Mutations in a minibinder directed at a bacterial DUF2867 domain-containing protein

Target sequence: MTSALDRLLPRYQFVERHRIVVRAAPDAAFVAIEAVDLSDSKIAQGFMAVWRILARLFIKNLPERSMRVGDFIPLLREPPRDLVRGLITGTARRSWTADEFAAHTAPGLKLAWGFSVTDLGDGHCRIDTETRVLCCDAKTKRWFNFYWLVIRLPSGLIRLDMLRITKQSVERG

Starting binder, 64 residues: HHHYYAYAFAYNFGPPWIMYLIYLLVKWLKRRRRDVDPEVREALDELEDILEDFMDFMREMLED

Predicted structure:
Amino acid sequence: MTSALDRLLPRYQFVERHRIVVRAAPDAAFVAIEAVDLSDSKIAQGFMAVWRILARLFIKNLPERSMRVGDFIPLLREPPRDLVRGLITGTARRSWTADEFAAHTAPGLKLAWGFSVTDLGDGHCRIDTETRVLCCDAKTKRWFNFYWLVIRLPSGLIRLDMLRITKQSVERG
Amino acid sequence: HHHYYAYAFAYNFGPPWIMYLIYLLVKWLKRRRRDVDPEVREALDELEDILEDFMDFMREMLED
């Protein structure tokens, strides 16, 4: 599970891991992971509704964009086993090779989130997800450290709901 | 018409409005509670600085 992330973001200050067992072949689970749409999460929708209200009252207009797993930097895709996406702040650049991502050290935040599918046999597999965050400067690390303390529970709930939606998608089907 | 950028942001950074509410609370407390222990006052000053850095980050991430 972690070998791909160990290559792409071996150093990190913050990590979150979740897993789920699904009744599906690895190929089907991988397709379901790539197809997940966070707009189907009622938990995420609830947080988004509150955010939209506060942003309308206190923050300038926000741009509208559709956002899916595929909207992140594609760092690795090795079906049916591994998928890694990335995010780099502080730059407008959207296209990165895996080597460029790993070597990047400018101030800001780097994030890698990965999915791994392990065949368990008996028509079941395990989906592991892991998010790693590296803060590349002290200012970023300071506010993110406090942020992480505050946000761990809500973030974990969203990630678990994402896995639940993925499981329901592949098992219903 | 949904804000999918904010969905991806909330997924990776959680619900940022919690931090904003904490920021407002800290600013309100500093104005309303003038007679606090020096250690508490210093902690509130430090937290306000952290939250202002967060607000700067959010502003940058959300503006085109």

The site was largely helical and hydrophobic. Binder helix 1 lay against target Met48, Met67 and Tyr147, helix 2 against Trp51, Phe146 and Val150, and helix 3 against Arg142, Trp143 and Phe146. All structures and binding effects described here, however plausible, were computed rather than measured.

Trial 1. Following N12I, the binder was predicted to bind more tightly than the starting design. Asn12, in binder helix 1, had only grazed target Phe72, Trp113 and Arg159. In a shifted pose, isoleucine nestled against these and Leu111, and made a backbone hydrogen bond to Arg159. A nonpolar side chain probably suited this oily pocket better than an amide. The variant became the working design.

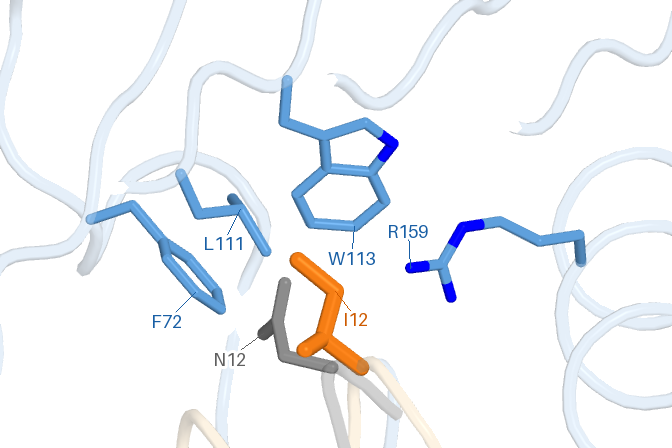
N12I, with the old side chain in gray, the new one in orange, and target Phe72, Leu111, Trp113 and Arg159 in blue. Throughout, dashed lines are the polar contacts of just the one model drawn; some don't hold up in repeat predictions, and the text doesn't count them.

Trial 2. Y7F, P15A, Y20F and F57L together were expected to weaken binding greatly. The original side chains had met the target at Met48 and the Leu62 to Arg65 loop (Tyr7), Phe47 and Pro154 (Pro15), Phe58 (Tyr20), and Thr89 and Trp143 (Phe57). The variant could not be placed reliably, so no single mutation could be blamed, and all were dropped.

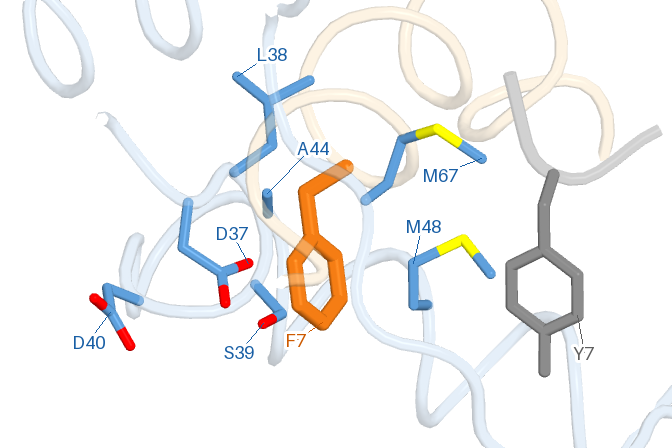
Y7F, overlaid on the earlier design's pose, with target Leu38, Ser39, Ala44, Met48 and Met67.

Trial 3. Given W17G, the binder was predicted to bind better. Trp17, in binder helix 2, had rested on target Val50, Trp51 and Leu54 and hydrogen-bonded to the Phe47 backbone, whereas glycine made scant contact. Binder Tyr7 and Tyr20 now reached target Trp51, which may have compensated, although the contacts did not clearly explain the gain. The mutation was carried forward.

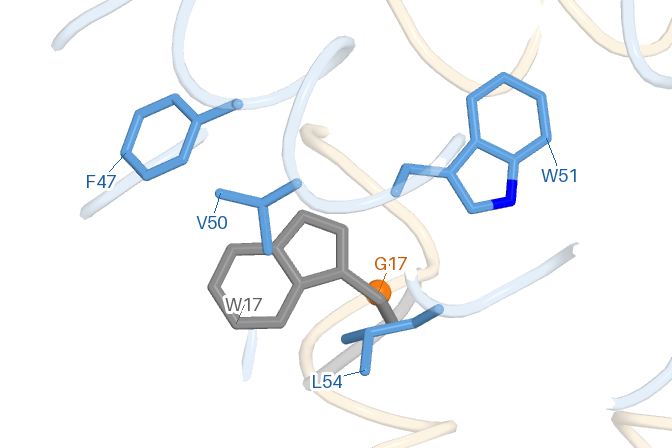
W17G with target Phe47, Val50, Trp51 and Leu54.

Trial 4. The modeled complex suggested that P16N left binding about the same as in the working design. Like proline, asparagine at the start of binder helix 2 touched target Trp51, and it added a hydrogen bond to Tyr147. Binder Gly14 lost its own bond to that tyrosine, perhaps canceling the benefit. Pro16 was retained.

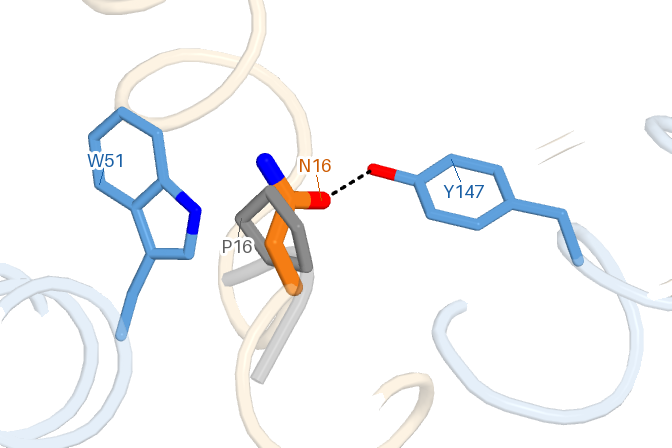
P16N with target Trp51 and Tyr147.

Trial 5. Following Y5S, the binder was predicted to bind less tightly. Tyr5, in binder helix 1, had covered target Leu87, Thr91 and Ala92 and hydrogen-bonded to the Arg93 backbone. Serine, small and polar, only brushed this surface and probably put too little in the ring's place. The mutation was not kept.

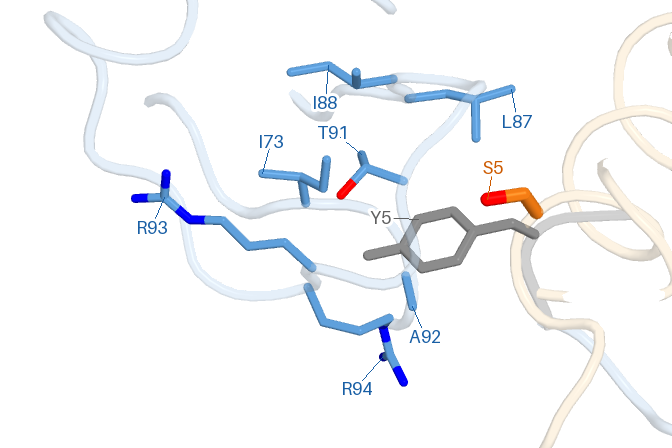
Y5S with target Leu87, Ile88, Thr91, Ala92 and Arg93.

Trial 6. F9W with E46I was expected to weaken binding sharply. Binder Phe9 had sat among target Trp143, Phe144 and Tyr147, but the pose shifted and tryptophan met Met67 instead. In binder helix 3, Ile46 could not replace the salt bridge from Glu46 to target Arg142. An oversized ring, the lost charge or both may have been responsible, and the pair was discarded.

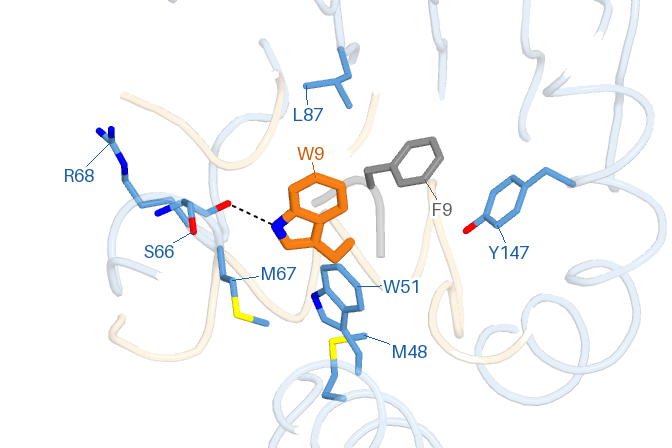
F9W with target Met48, Trp51, Met67, Leu87 and Tyr147.

Trial 7. With Y5T and I12V, the binder was predicted to bind about as well as before. Binder Val12 preserved isoleucine's contacts with target Phe72, Leu111 and Trp113 and its backbone hydrogen bonds to Ser155 and Arg159. Binder Thr5 gave up the tyrosine's contacts but found target Thr89. Its extra methyl group might explain why it fared better than serine, though the paired mutation left this uncertain. The working design was unchanged.

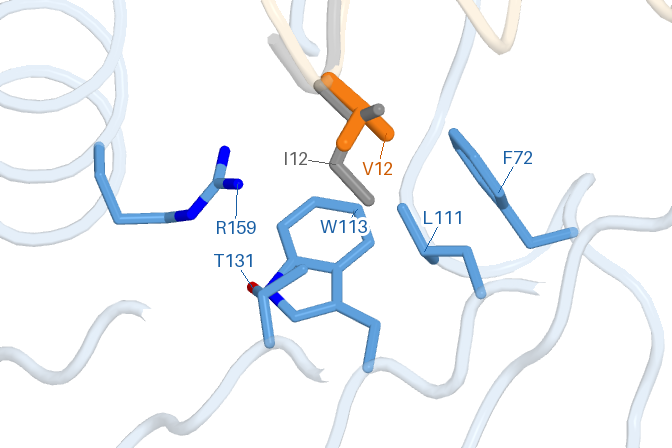
I12V with target Phe72, Leu111, Trp113 and Arg159.

Trial 8. Modeling suggested that F9V with D49P loosened binding considerably. Binder Val9 fell short of the aromatic cluster that phenylalanine had occupied, only skimming target Leu87 and Tyr147. Binder Pro49 lost aspartate's marginal contact with target Arg142 and, lacking a backbone NH, may have disturbed helix 3. Neither mutation was kept.

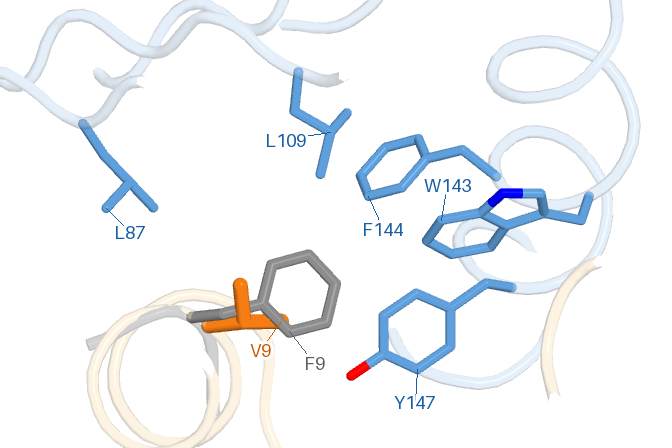
F9V with target Leu87, Trp143, Phe144 and Tyr147.

Trial 9. Following I50Q, the binder was predicted to bind far less tightly. Ile50, in binder helix 3, had fitted against target Arg142, Trp143 and Phe146. With glutamine, no dependable binding geometry emerged. A polar amide was probably a poor match for the two aromatic rings, and isoleucine was retained.

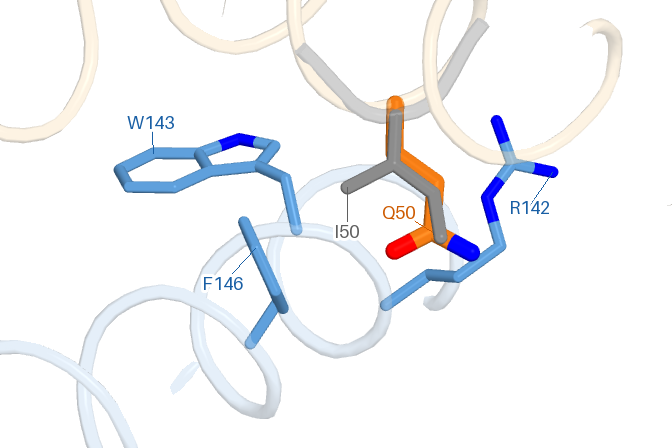
I50Q with target Arg142, Trp143 and Phe146.

Trial 10. Y7N with L47V was expected to weaken binding substantially. Binder Tyr7 had spanned target Trp51, Glu64 and Arg65 and hydrogen-bonded to the Pro63 backbone, while asparagine reached only Met67. Binder Val47 still touched target Phe146, as leucine had. The missing ring was thus the likelier cause, though it was not tested alone. Both mutations were dropped.

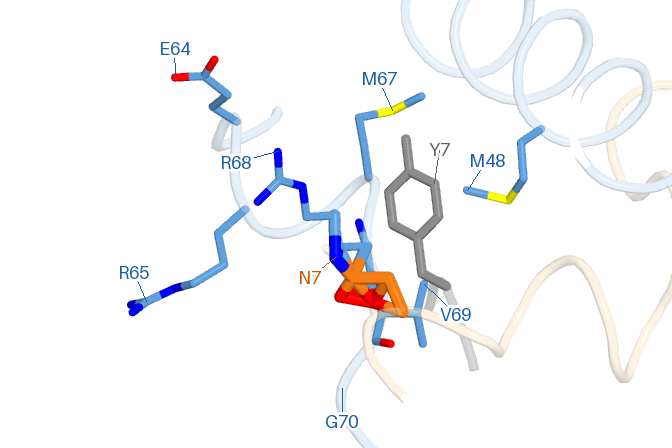
Y7N with target Met48, Glu64, Arg65 and Met67.

Trial 11. Given F9M and I12V, the binder was predicted to bind much worse. Binder Met9 kept target Tyr147 and gained Leu109 but lost Trp143 and Phe144, and binder Val12 no longer reached target Leu111. Since I12V had been tolerated in trial 7, suspicion fell on replacing the flat, rigid Phe9 ring with a flexible chain. The variant was set aside.

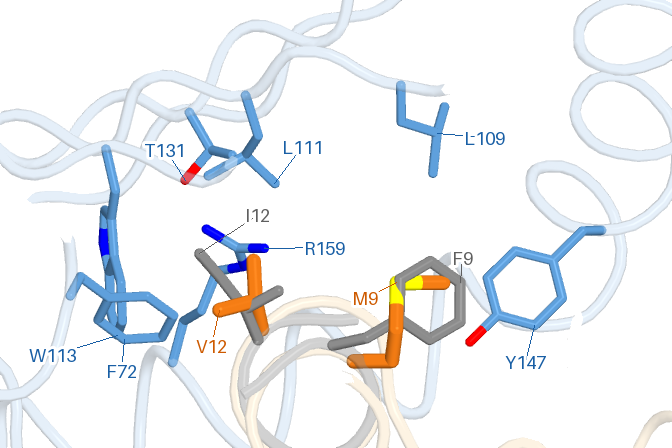
I12V and F9M with target Phe72, Leu109, Leu111, Trp113 and Tyr147.

Trial 12. The modeled complex suggested that Y4H greatly loosened binding. Tyr4, near the start of binder helix 1, had lain against target Met67 and Asp71. The smaller, more polar histidine instead touched and hydrogen-bonded to Arg65, while binder Tyr7 lost target Trp51 and binder Ala8 lost Met67. The tyrosine apparently helped seat this end of the helix, and it was retained.

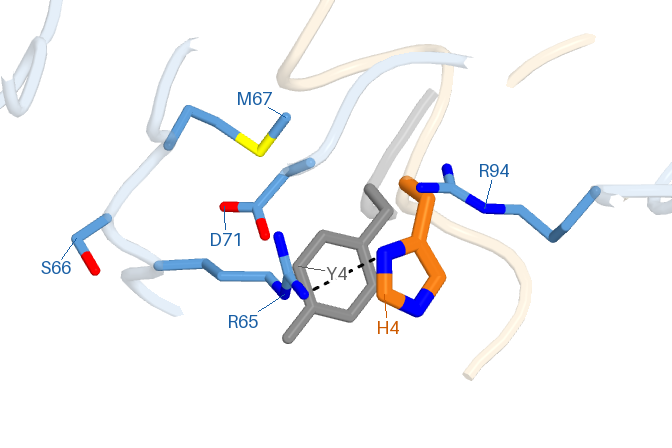
Y4H with target Arg65, Met67 and Asp71.

Trial 13. Following F13Y and L62M, the binder was predicted to bind far less tightly. Binder Phe13 had occupied a pocket of target Leu111, Val133, Phe144, Tyr147 and Trp148. Tyrosine stayed there and reached Ile151, but lost Phe144 and the backbone hydrogen bond to Ser155. Binder Met62 kept target Ile59 and exchanged target Leu62 for Trp51. Burying a hydroxyl in a nonpolar pocket was a plausible cost, but the effects could not be separated. Neither mutation was kept.

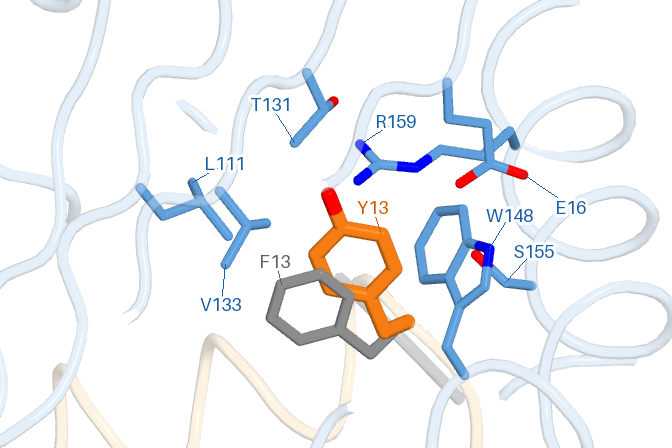
F13Y with target Leu111, Val133, Trp148 and Ser155.

Trial 14. P16N, G17W, V36L and D53S together were expected to improve binding. Binder Asn16 left target Trp51 and hydrogen-bonded to Tyr147, and the restored Trp17 regained target Val50, Trp51, Leu54 and the bond to the Phe47 backbone. Binder Ser53 kept target Trp143 but lost Lys139, while position 36 remained away from the interface. Because P16N alone had been neutral and removing Trp17 had been favorable, the gain may have depended on the combination. All four entered the working design.

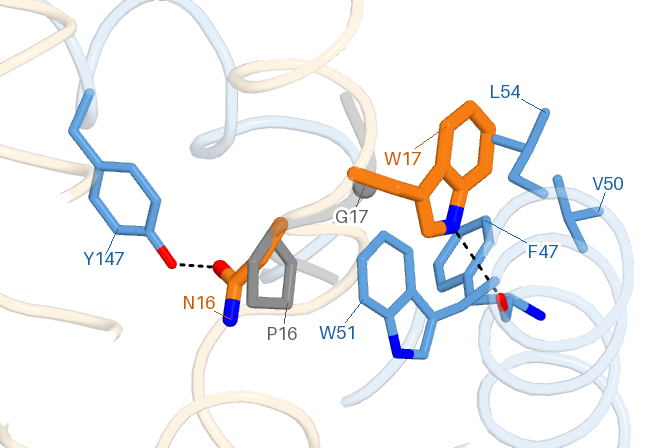
G17W and P16N with target Phe47, Val50, Trp51, Leu54 and Tyr147.

Trial 15. With Y7F and D64L, the binder was predicted to bind better. Binder Phe7 gave up the hydrogen bond to the target Pro63 backbone but added Trp51 and Met67 to its contacts with Met48, Leu62 and Arg65. At the binder's C terminus, Asp64 had made no lasting contact, whereas leucine settled against target Gly90, Thr91 and Ala92, with a backbone hydrogen bond to Arg94. Added nonpolar contact at either position could have helped, and both mutations were carried forward.

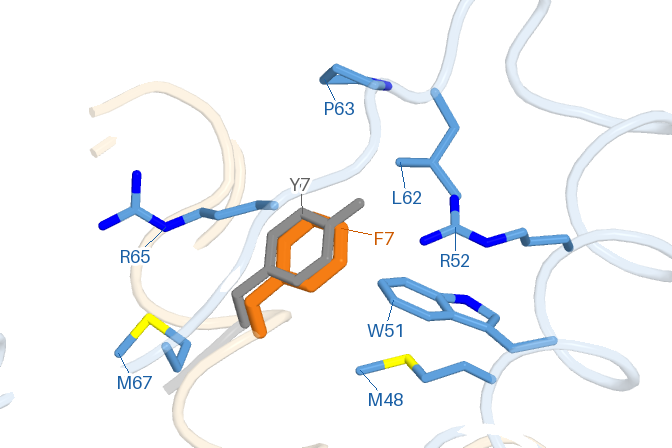
Y7F with target Met48, Trp51, Leu62, Pro63, Arg65 and Met67.

Trial 16. Modeling suggested that I22P loosened binding relative to the working design. Binder Ile22 had bridged target Phe146 and Val150, while proline touched only Phe146. It probably also strained helix 2 by interrupting the backbone hydrogen bonds. Isoleucine was retained.

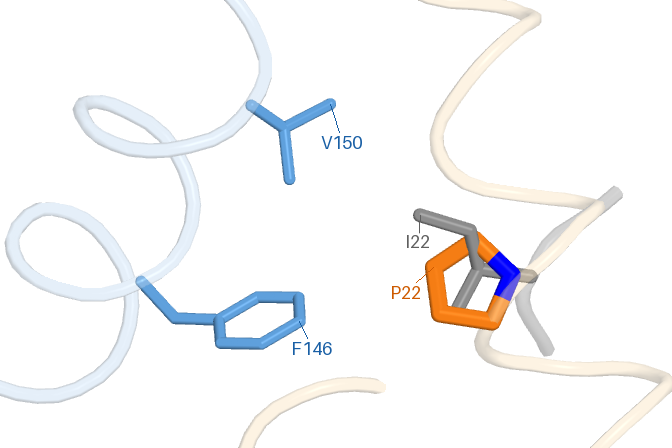
I22P with target Phe146 and Val150.

Trial 17. Following I12V, N16Q, E46K and F57Y, the binder was predicted to bind much less tightly. The original residues had engaged target Phe72 and Trp113 (Ile12), Tyr147 (Asn16), Thr89 and Trp143 (Phe57) and, faintly, Arg142 (Glu46). No trustworthy complex was obtained for the variant. Repulsion between binder Lys46 and target Arg142 was one possibility, but the cause remained unresolved, and the set was discarded.

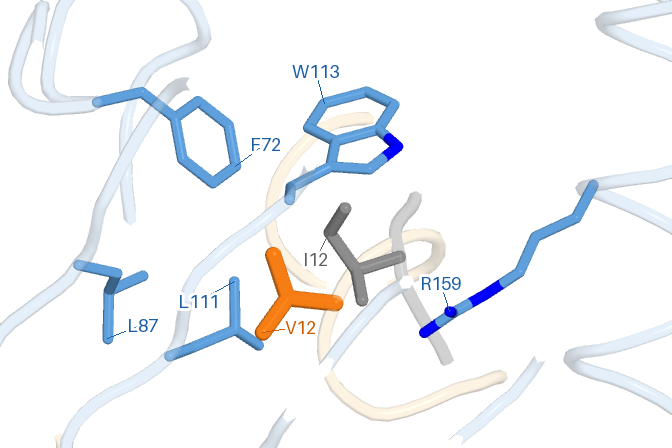
I12V with target Phe72, Leu111, Trp113 and Arg159.

Trial 18. F57E was expected to weaken binding severely. Phe57, in binder helix 3, had lain between target Thr89 and Trp143. Glutamate kept only Trp143, the pose shifted, and binder His3 and Tyr4 lost target contacts. A charged group was probably ill suited to a space that had held a nonpolar ring. The mutation was not kept.

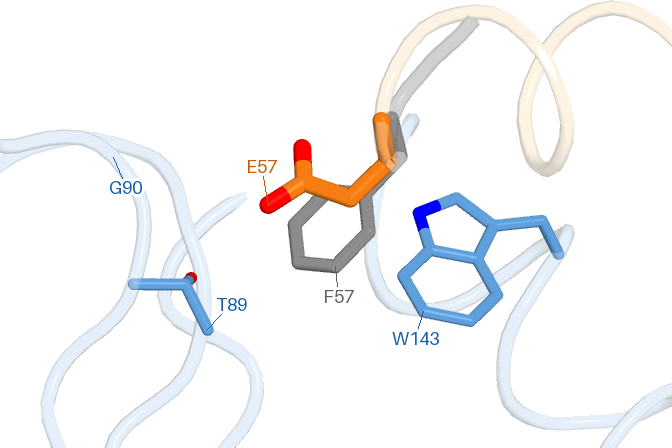
F57E with target Thr89, Gly90 and Trp143.

The best design overall came from trial 15 and carried Y7F, N12I, P16N, V36L, D53S and D64L. It was predicted to bind far better than the starting binder, with a confidently modeled interface.

Final binder: HHHYYAFAFAYIFGPNWIMYLIYLLVKWLKRRRRDLDPEVREALDELEDILESFMDFMREMLEL

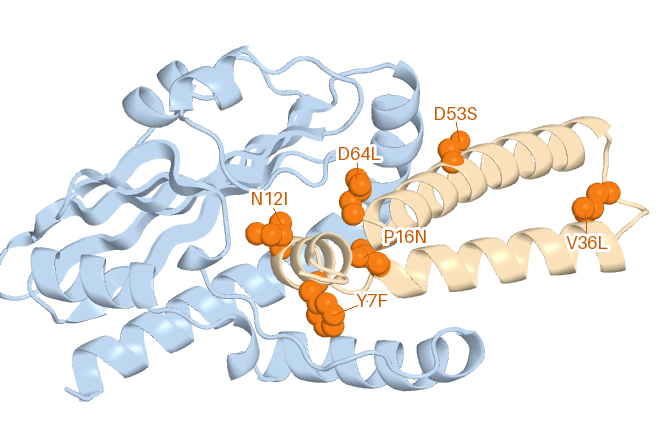
The whole final complex, with the target in pale blue, the binder in pale orange and the side chains that differ from the start as orange spheres.

The predictions favored a largely nonpolar binding face. In binder helix 1, they preferred tyrosine at position 4, against target Met67 and Asp71, and a branched hydrophobic residue at 12, against target Phe72 and Trp113. Binder position 5 did better with tyrosine than serine, though threonine appeared tolerable. Evidence from combined mutations pointed to an aromatic ring at binder position 7, phenylalanine at 9 and 13, and possibly leucine at 64. In helices 2 and 3, the predictions favored binder Ile22, Ile50 and Phe57, which together covered target Trp143, Phe146 and Val150. Binder positions 16 and 17 were more permissive, and their preferences seemed to depend on context. The changes to avoid, on these predictions, were polar or charged side chains at binder positions 50 and 57, histidine at 4, and proline in the middle of a contacting helix.